Researcher: This site on the bacterial ribonuclease VapC mixes oily side chains with charged ones and exposed backbone. How does a minibinder cover the first without stranding the polar groups away from water?

The target sequence is MILVDTSVWIDFLRGRDSVHHRILHNLIENEEDLCLTGIIVTEILQGIKDEKANEETKQYLLEFPIYHPSGIDTYIEAANIYKRCARKGKTVRKTIGCLIAAVTIENDLTLLHHDADFDSIAECTGLKTLRAE

The starting binder is SWRSLYEFGKEYILRMHATKDKKSRRYRRYELGLRHYVLQLAAIAKKNATPEIRAAMEDLIALSEKYLPDSPDGKENVRKLKAVLASN

Backbone model:
Amino acid sequence: MILVDTSVWIDFLRGRDSVHHRILHNLIENEEDLCLTGIIVTEILQGIKDEKANEETKQYLLEFPIYHPSGIDTYIEAANIYKRCARKGKTVRKTIGCLIAAVTIENDLTLLHHDADFDSIAECTGLKTLRAE
Amino acid sequence: SWRSLYEFGKEYILRMHATKDKKSRRYRRYELGLRHYVLQLAAIAKKNATPEIRAAMEDLIALSEKYLPDSPDGKENVRKLKAVLASN
């Protein structure tokens, strides 16, 4: 199952022609199993000012499975991810990315993203990412 | 850029027309994207409706009326674009 990060959804909503946006199109066309986190839903919806567009986007996103941190151990693992990256000289700009990575790893998911923080995290952890060739 | 919004808008109108299952995630994706692209293009035009941006908006209206005549979302998008064109 592929967890689709905020960065890819924003490329789609803003009409940006990116490789990761095109991957999302293909995954939906092929009826692949996609999912989100609650954090990702928050990040997407907070950026949509038009109330009708916000409601329609919400209804669409809630059709996918939503993964949440399983408990406090997920948050602790997010802190460990941050520290592992820092020890390797890779400063993660958004610590919330470590939490998304912890949820992804604990559920054996693959992350589709367009964010350098996740590239750094993948070098420091067992985070699986979906990359374009 | 406004050009990318326009080009995706055109493609999504055609993809919505070609999609048989109007309740599919595929159709809903095109419908959702088109709504966002129209809103953003309209917002750009409110600030500066150059001849090229006006022509792009008029083309999206014509395509929506031709290929999405019975779509409530298509009708609402047309209404939004026409309102901006009339106010400039």

Modeller: Comparing mutants helps to answer that. Every structure and binding effect discussed here is a computational prediction, not a measurement.

Researcher: Binder F8, in helix 1, lies against target G15, R16, D17 and H21. What does F8E do?

Modeller: It is predicted to diminish binding severely, so F8 stays. The mutant has no reliable placement on the target. Probably a carboxylate is a poor substitute for a ring beside the target's acidic D17.

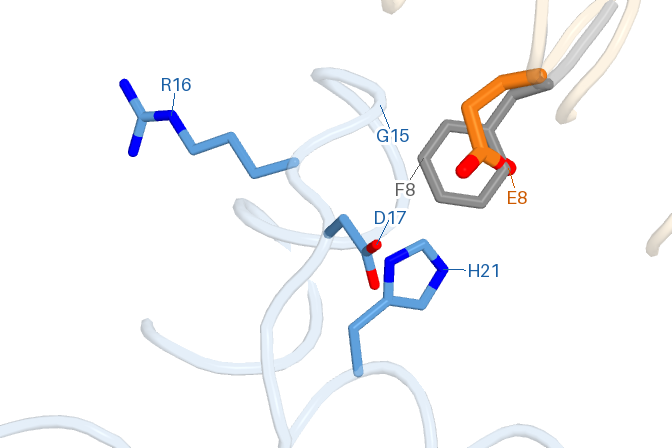
F8E laid onto the earlier design's pose, with the old side chain gray, the new one orange, and target G15, R16, D17 and H21 blue. In every panel, a dashed line is a polar contact in that particular model; some don't hold up in repeat predictions, and the text doesn't count them.

Researcher: And R35Y, in helix 2? The arginine touches target A53 and forms a salt bridge with E56, close to K52.

Modeller: This mutant is predicted to bind far better and becomes the best design so far. The tyrosine rests on target K52 and A53. Removing repulsion from the lysine while offering it a flat surface likely outweighs the lost salt bridge.

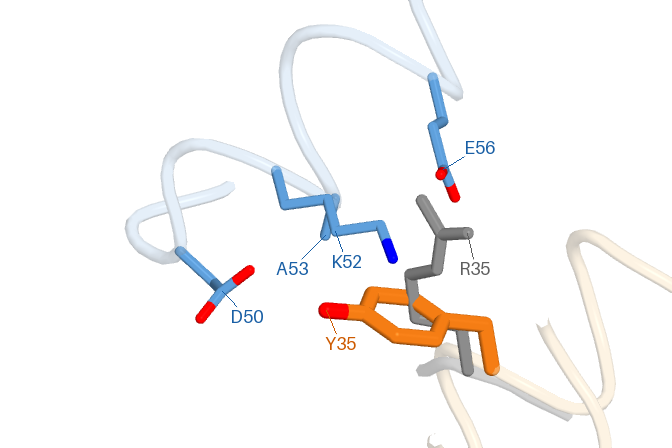
R35Y with target D50, K52, A53 and E56.

Researcher: Binder R29 now contacts target F12, H25 and I28 and hydrogen-bonds to H21 and H25. What about R29L?

Modeller: It is predicted to boost binding and is carried forward. Leucine reaches target W9, I28 and F64, a hydrophobic patch that presumably suits it better than a charged group, which is costly to strip of water.

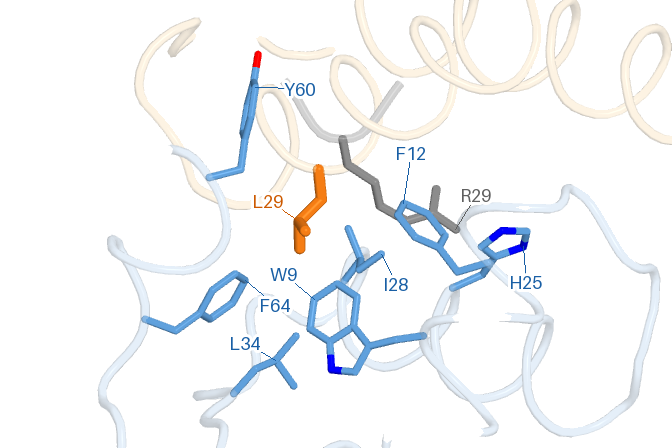
R29L among target W9, F12, H25, I28, Y60 and F64.

Researcher: Binder H36 touches target L13 and I48 and hydrogen-bonds to T57. How does H36Y fare?

Modeller: It comes out level in the prediction, so histidine stays. Tyrosine keeps those contacts and adds packing and a backbone hydrogen bond at target A53. Binder L29 loses target W9 and F64, however, which may offset the gain.

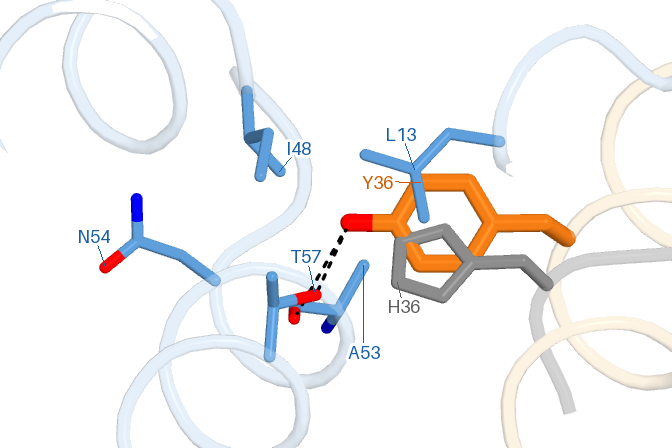
H36Y with target L13, I48, A53 and T57.

Researcher: Take Y12L with R25V. Binder Y12 sits on target F12 and H25, hydrogen-bonding to H21 and H25, while binder R25 leans on target F64.

Modeller: The pair is predicted to be harmful and is dropped. Valine still meets target F64, but leucine only grazes H25. Losing the tyrosine's contacts could be the cost, though either mutation may contribute.

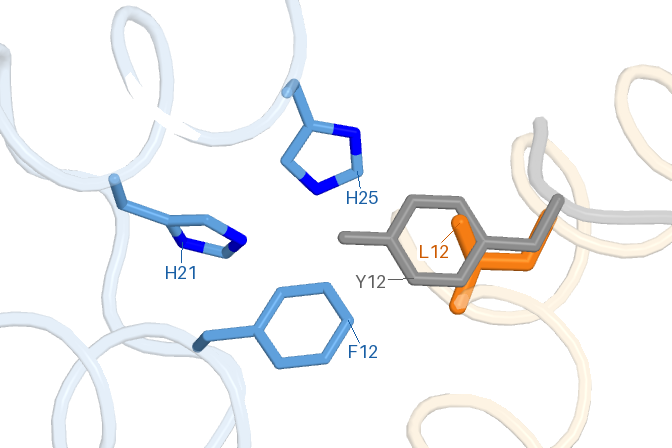
Y12L beside target F12, H21 and H25.

Researcher: What of L32S with Q40I? Binder L32 nestles against target L13, T57 and Y60, and binder Q40 hydrogen-bonds to the backbone of target L13.

Modeller: That mutant is expected to be a much weaker binder, so neither mutation is kept. Serine hardly reaches target L13 and T57, and isoleucine trades the hydrogen bond for contact with target R14. A polar group on an oily surface, an unpaired backbone group, or both could be responsible.

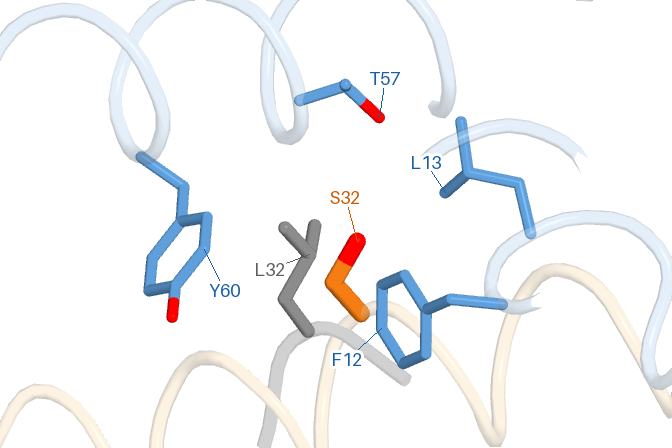
L32S with target F12, L13, T57 and Y60.

Researcher: Binder G33 only brushes target F12. What happens with G33V?

Modeller: It comes out behind in the prediction, and glycine stays. Valine does contact target F12, but binder R26 loses its salt bridge to target E29, and other contacts shift. The added bulk may keep the helix from seating as before.

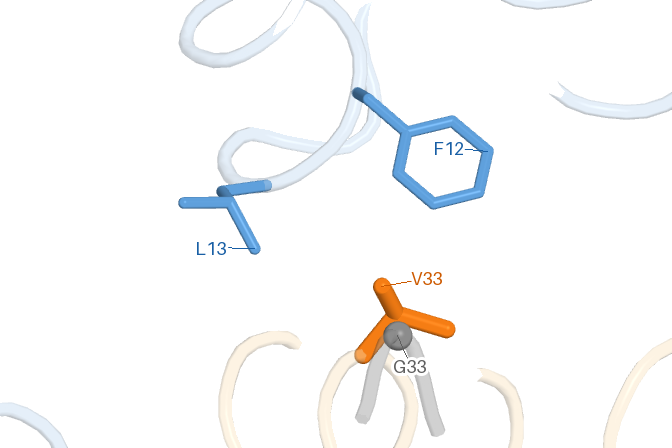
G33V next to target F12 and L13.

Researcher: Consider R28V with Q40E. Binder R28 lies on target Y60 and pairs with E63, while binder Q40 has its bond to target L13.

Modeller: Together they are predicted to be harmless, but are not adopted. Valine touches target Y60, E63 and F64, and glutamate finds no lasting partner. New packing may compensate for the polar links, or those links may be worth little.

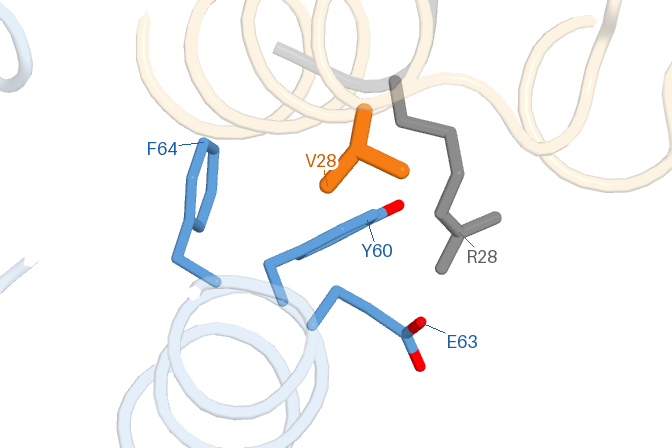
R28V with target Y60, E63 and F64.

Researcher: And Y12M with R26I? The tyrosine bonds to target H21 and H25; the arginine touches target I28 and pairs with E29.

Modeller: Predicted binding is about the same, so the best design so far stands. Methionine just skims target H25, while isoleucine keeps contact with I28 and E29 without the salt bridge. Losing the tyrosine is tolerable here, so that alone may not explain the result for Y12L with R25V.

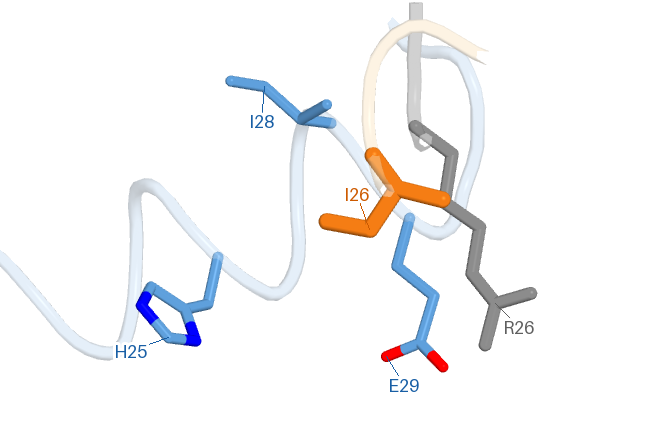
R26I beside target H25, I28 and E29.

Researcher: Binder R15 forms a salt bridge with target E29, and binder L32 covers target L13, T57 and Y60. What do R15H and L32A do together?

Modeller: The prediction shows little change, and neither is kept. Both new residues lack stable target contacts, so the contacts don't readily explain this tolerance. It suggests that L32S with Q40I suffers from something beyond lost bulk, perhaps serine's polarity or the isoleucine.

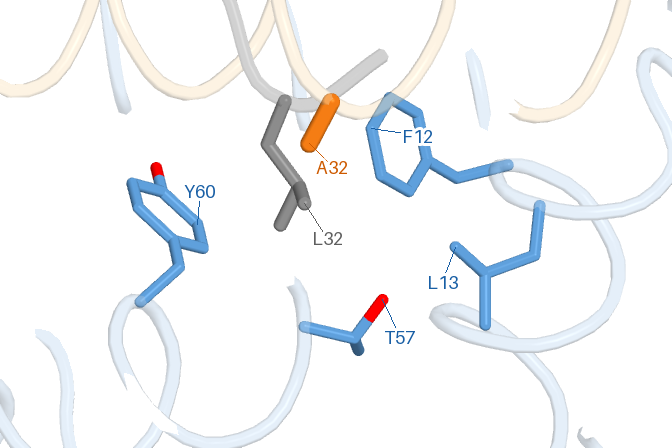
L32A with target F12, L13, T57 and Y60.

Researcher: How about L29Y with H36N? The leucine touches target W9, I28 and F64, and the histidine meets target L13, I48 and T57.

Modeller: This mutant is predicted to bind about equally well and is set aside. Tyrosine spreads over target F12, L24, H25, I28 and Y60, whereas asparagine scarcely reaches L13, A53 and T57. A gain at one position may cancel a loss at the other.

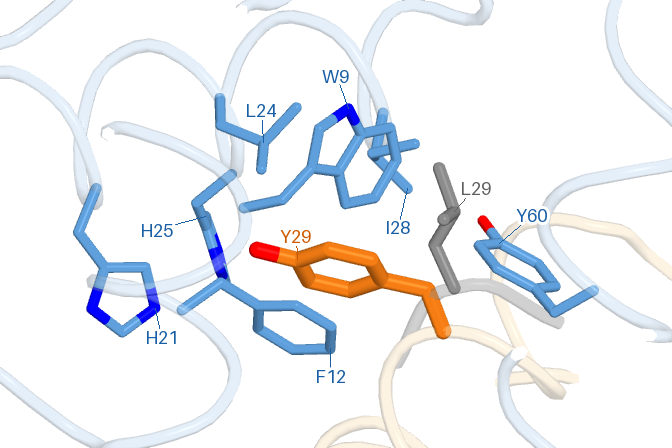
L29Y among target W9, F12, L24, H25, I28 and Y60.

Researcher: Binder L39 rests against target D50. What does L39E change?

Modeller: It is predicted to be harmless but no help, so leucine remains. Glutamate makes no persistent target contact. It can probably turn toward water and avoid the aspartate's like charge.

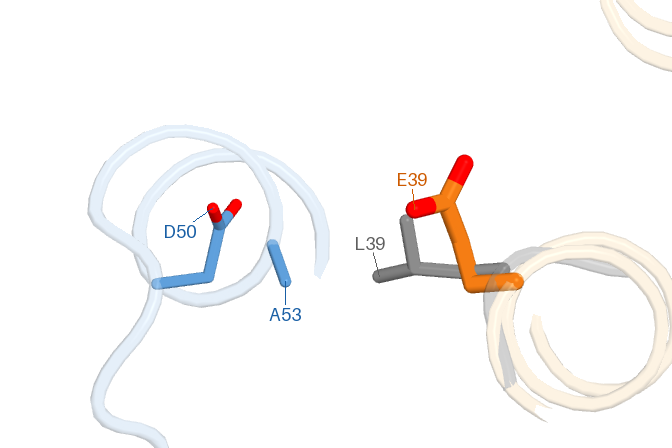
L39E near target D50 and A53.

Researcher: And R25K, where the arginine lies on target F64?

Modeller: Binding is expected to hold steady, and arginine stays. Lysine preserves that contact and hydrogen-bonds to the backbone of target E63. The two long, positive side chains appear interchangeable here.

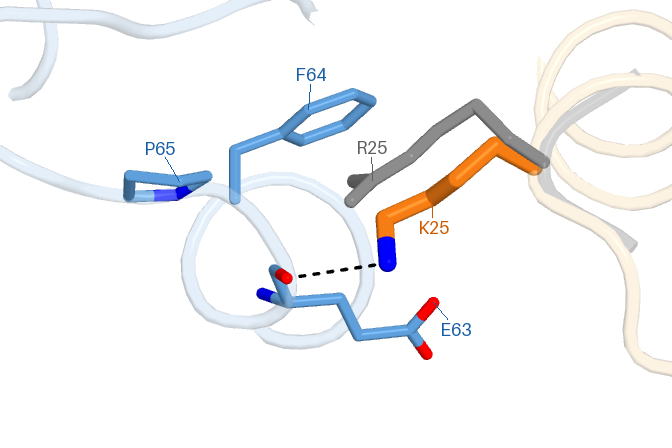
R25K with target E63, F64 and P65.

Researcher: What about L29F with D73K? The leucine sits on target W9, I28 and F64, while binder D73, in helix 4, only just reaches target Y60.

Modeller: The pair comes out ahead in the prediction and gives the best design so far. Phenylalanine contacts target W9, F12, L24, H25, I28 and Y60. Lysine forms a salt bridge with target E56, despite lying near K52. Fuller hydrophobic coverage and the charge pair are both plausible causes, and their shares can't be separated.

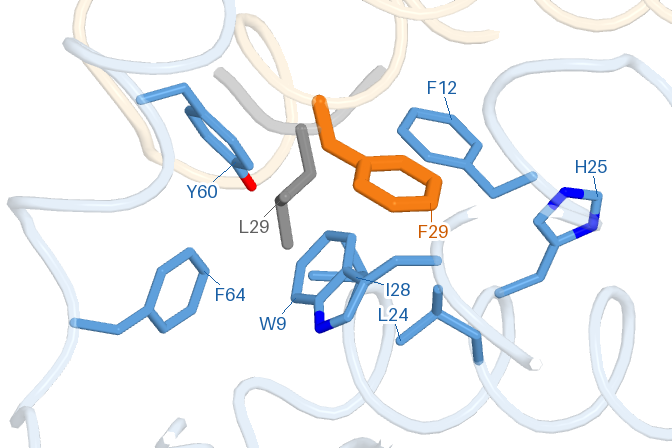
L29F among target W9, F12, L24, H25, I28, Y60 and F64.

Researcher: From there, take F8L with R15D. The ring spans target G15, D17, H21, R22 and H25, and the arginine pairs with target E29.

Modeller: They are predicted to leave binding much as it is, and are not carried forward. Leucine retains target G15, D17 and H21, while aspartate hydrogen-bonds to target H25. Set beside F8E, this suggests that nonpolar character matters more than a ring at binder position 8.

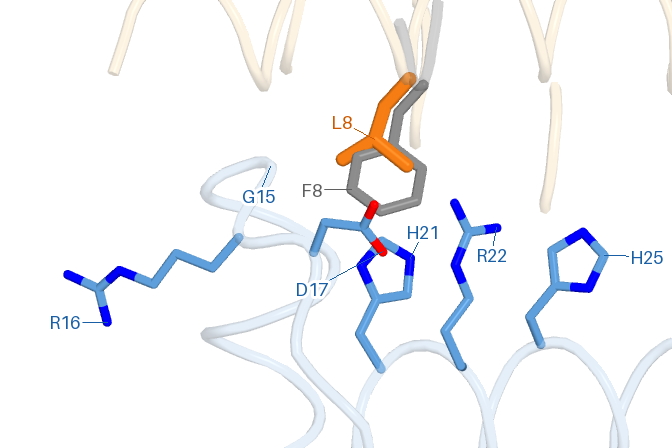
F8L with target G15, D17, H21, R22 and H25.

Researcher: And F29L with Y37V? Binder F29 covers the patch around target W9 and I28. Binder Y37 touches target F12, L13 and G15 and hydrogen-bonds to the F12 backbone.

Modeller: That mutant is predicted to bind worse, so both aromatics stay. Leucine returns to target W9, I28 and F64, and valine has no consistent partner. Reduced coverage at either position, or the lost hydrogen bond, could explain it.

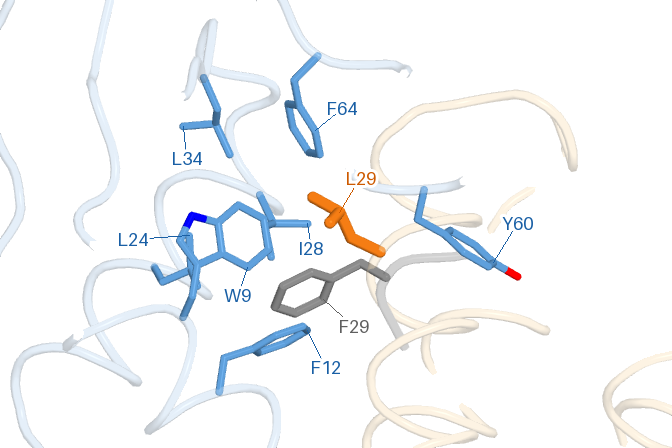
F29L among target W9, F12, L24, I28, Y60 and F64.

Researcher: Which design is best overall?

Modeller: The one with R35Y, D73K and phenylalanine in place of R29. It is expected to be a far stronger binder than the start, and its interface is modelled with confidence.

Its sequence is SWRSLYEFGKEYILRMHATKDKKSRRYRFYELGLYHYVLQLAAIAKKNATPEIRAAMEDLIALSEKYLPDSPKGKENVRKLKAVLASN

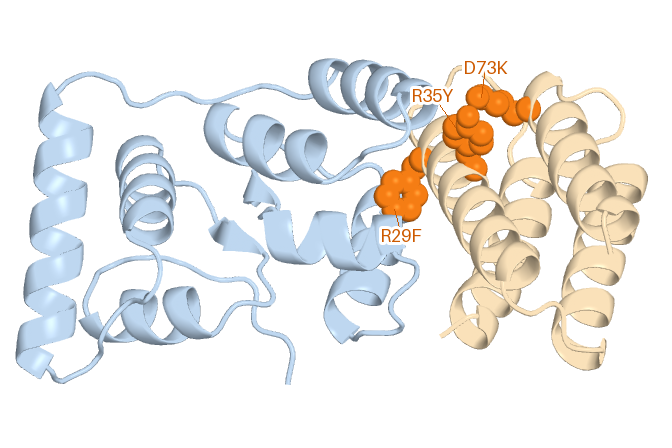
The whole final complex, with the target pale blue, the binder pale orange and the side chains that differ from the start as orange spheres.

Researcher: So what does this target want from a binder?

Modeller: The predictions most clearly favor uncharged packing from helix 2: tyrosine at binder position 35 against target K52 and A53, and a hydrophobic residue at binder position 29 in the patch around target W9 and I28. Leucine serves there, and phenylalanine does better when accompanied by binder K73, which pairs with target E56.

On the binder, they also favor a nonpolar side chain at 8, glycine at 33 and, less certainly, tyrosine at 37 to reach the target backbone. Binder positions 15, 26, 28, 36 and 39 tolerate the substitutions discussed, several only seen in pairs.

They disfavor glutamate at 8, valine at 33, arginine at 29 or 35, and the combinations L32S with Q40I, Y12L with R25V and F29L with Y37V. Extra hydrogen bonds alone do not reliably improve predicted binding.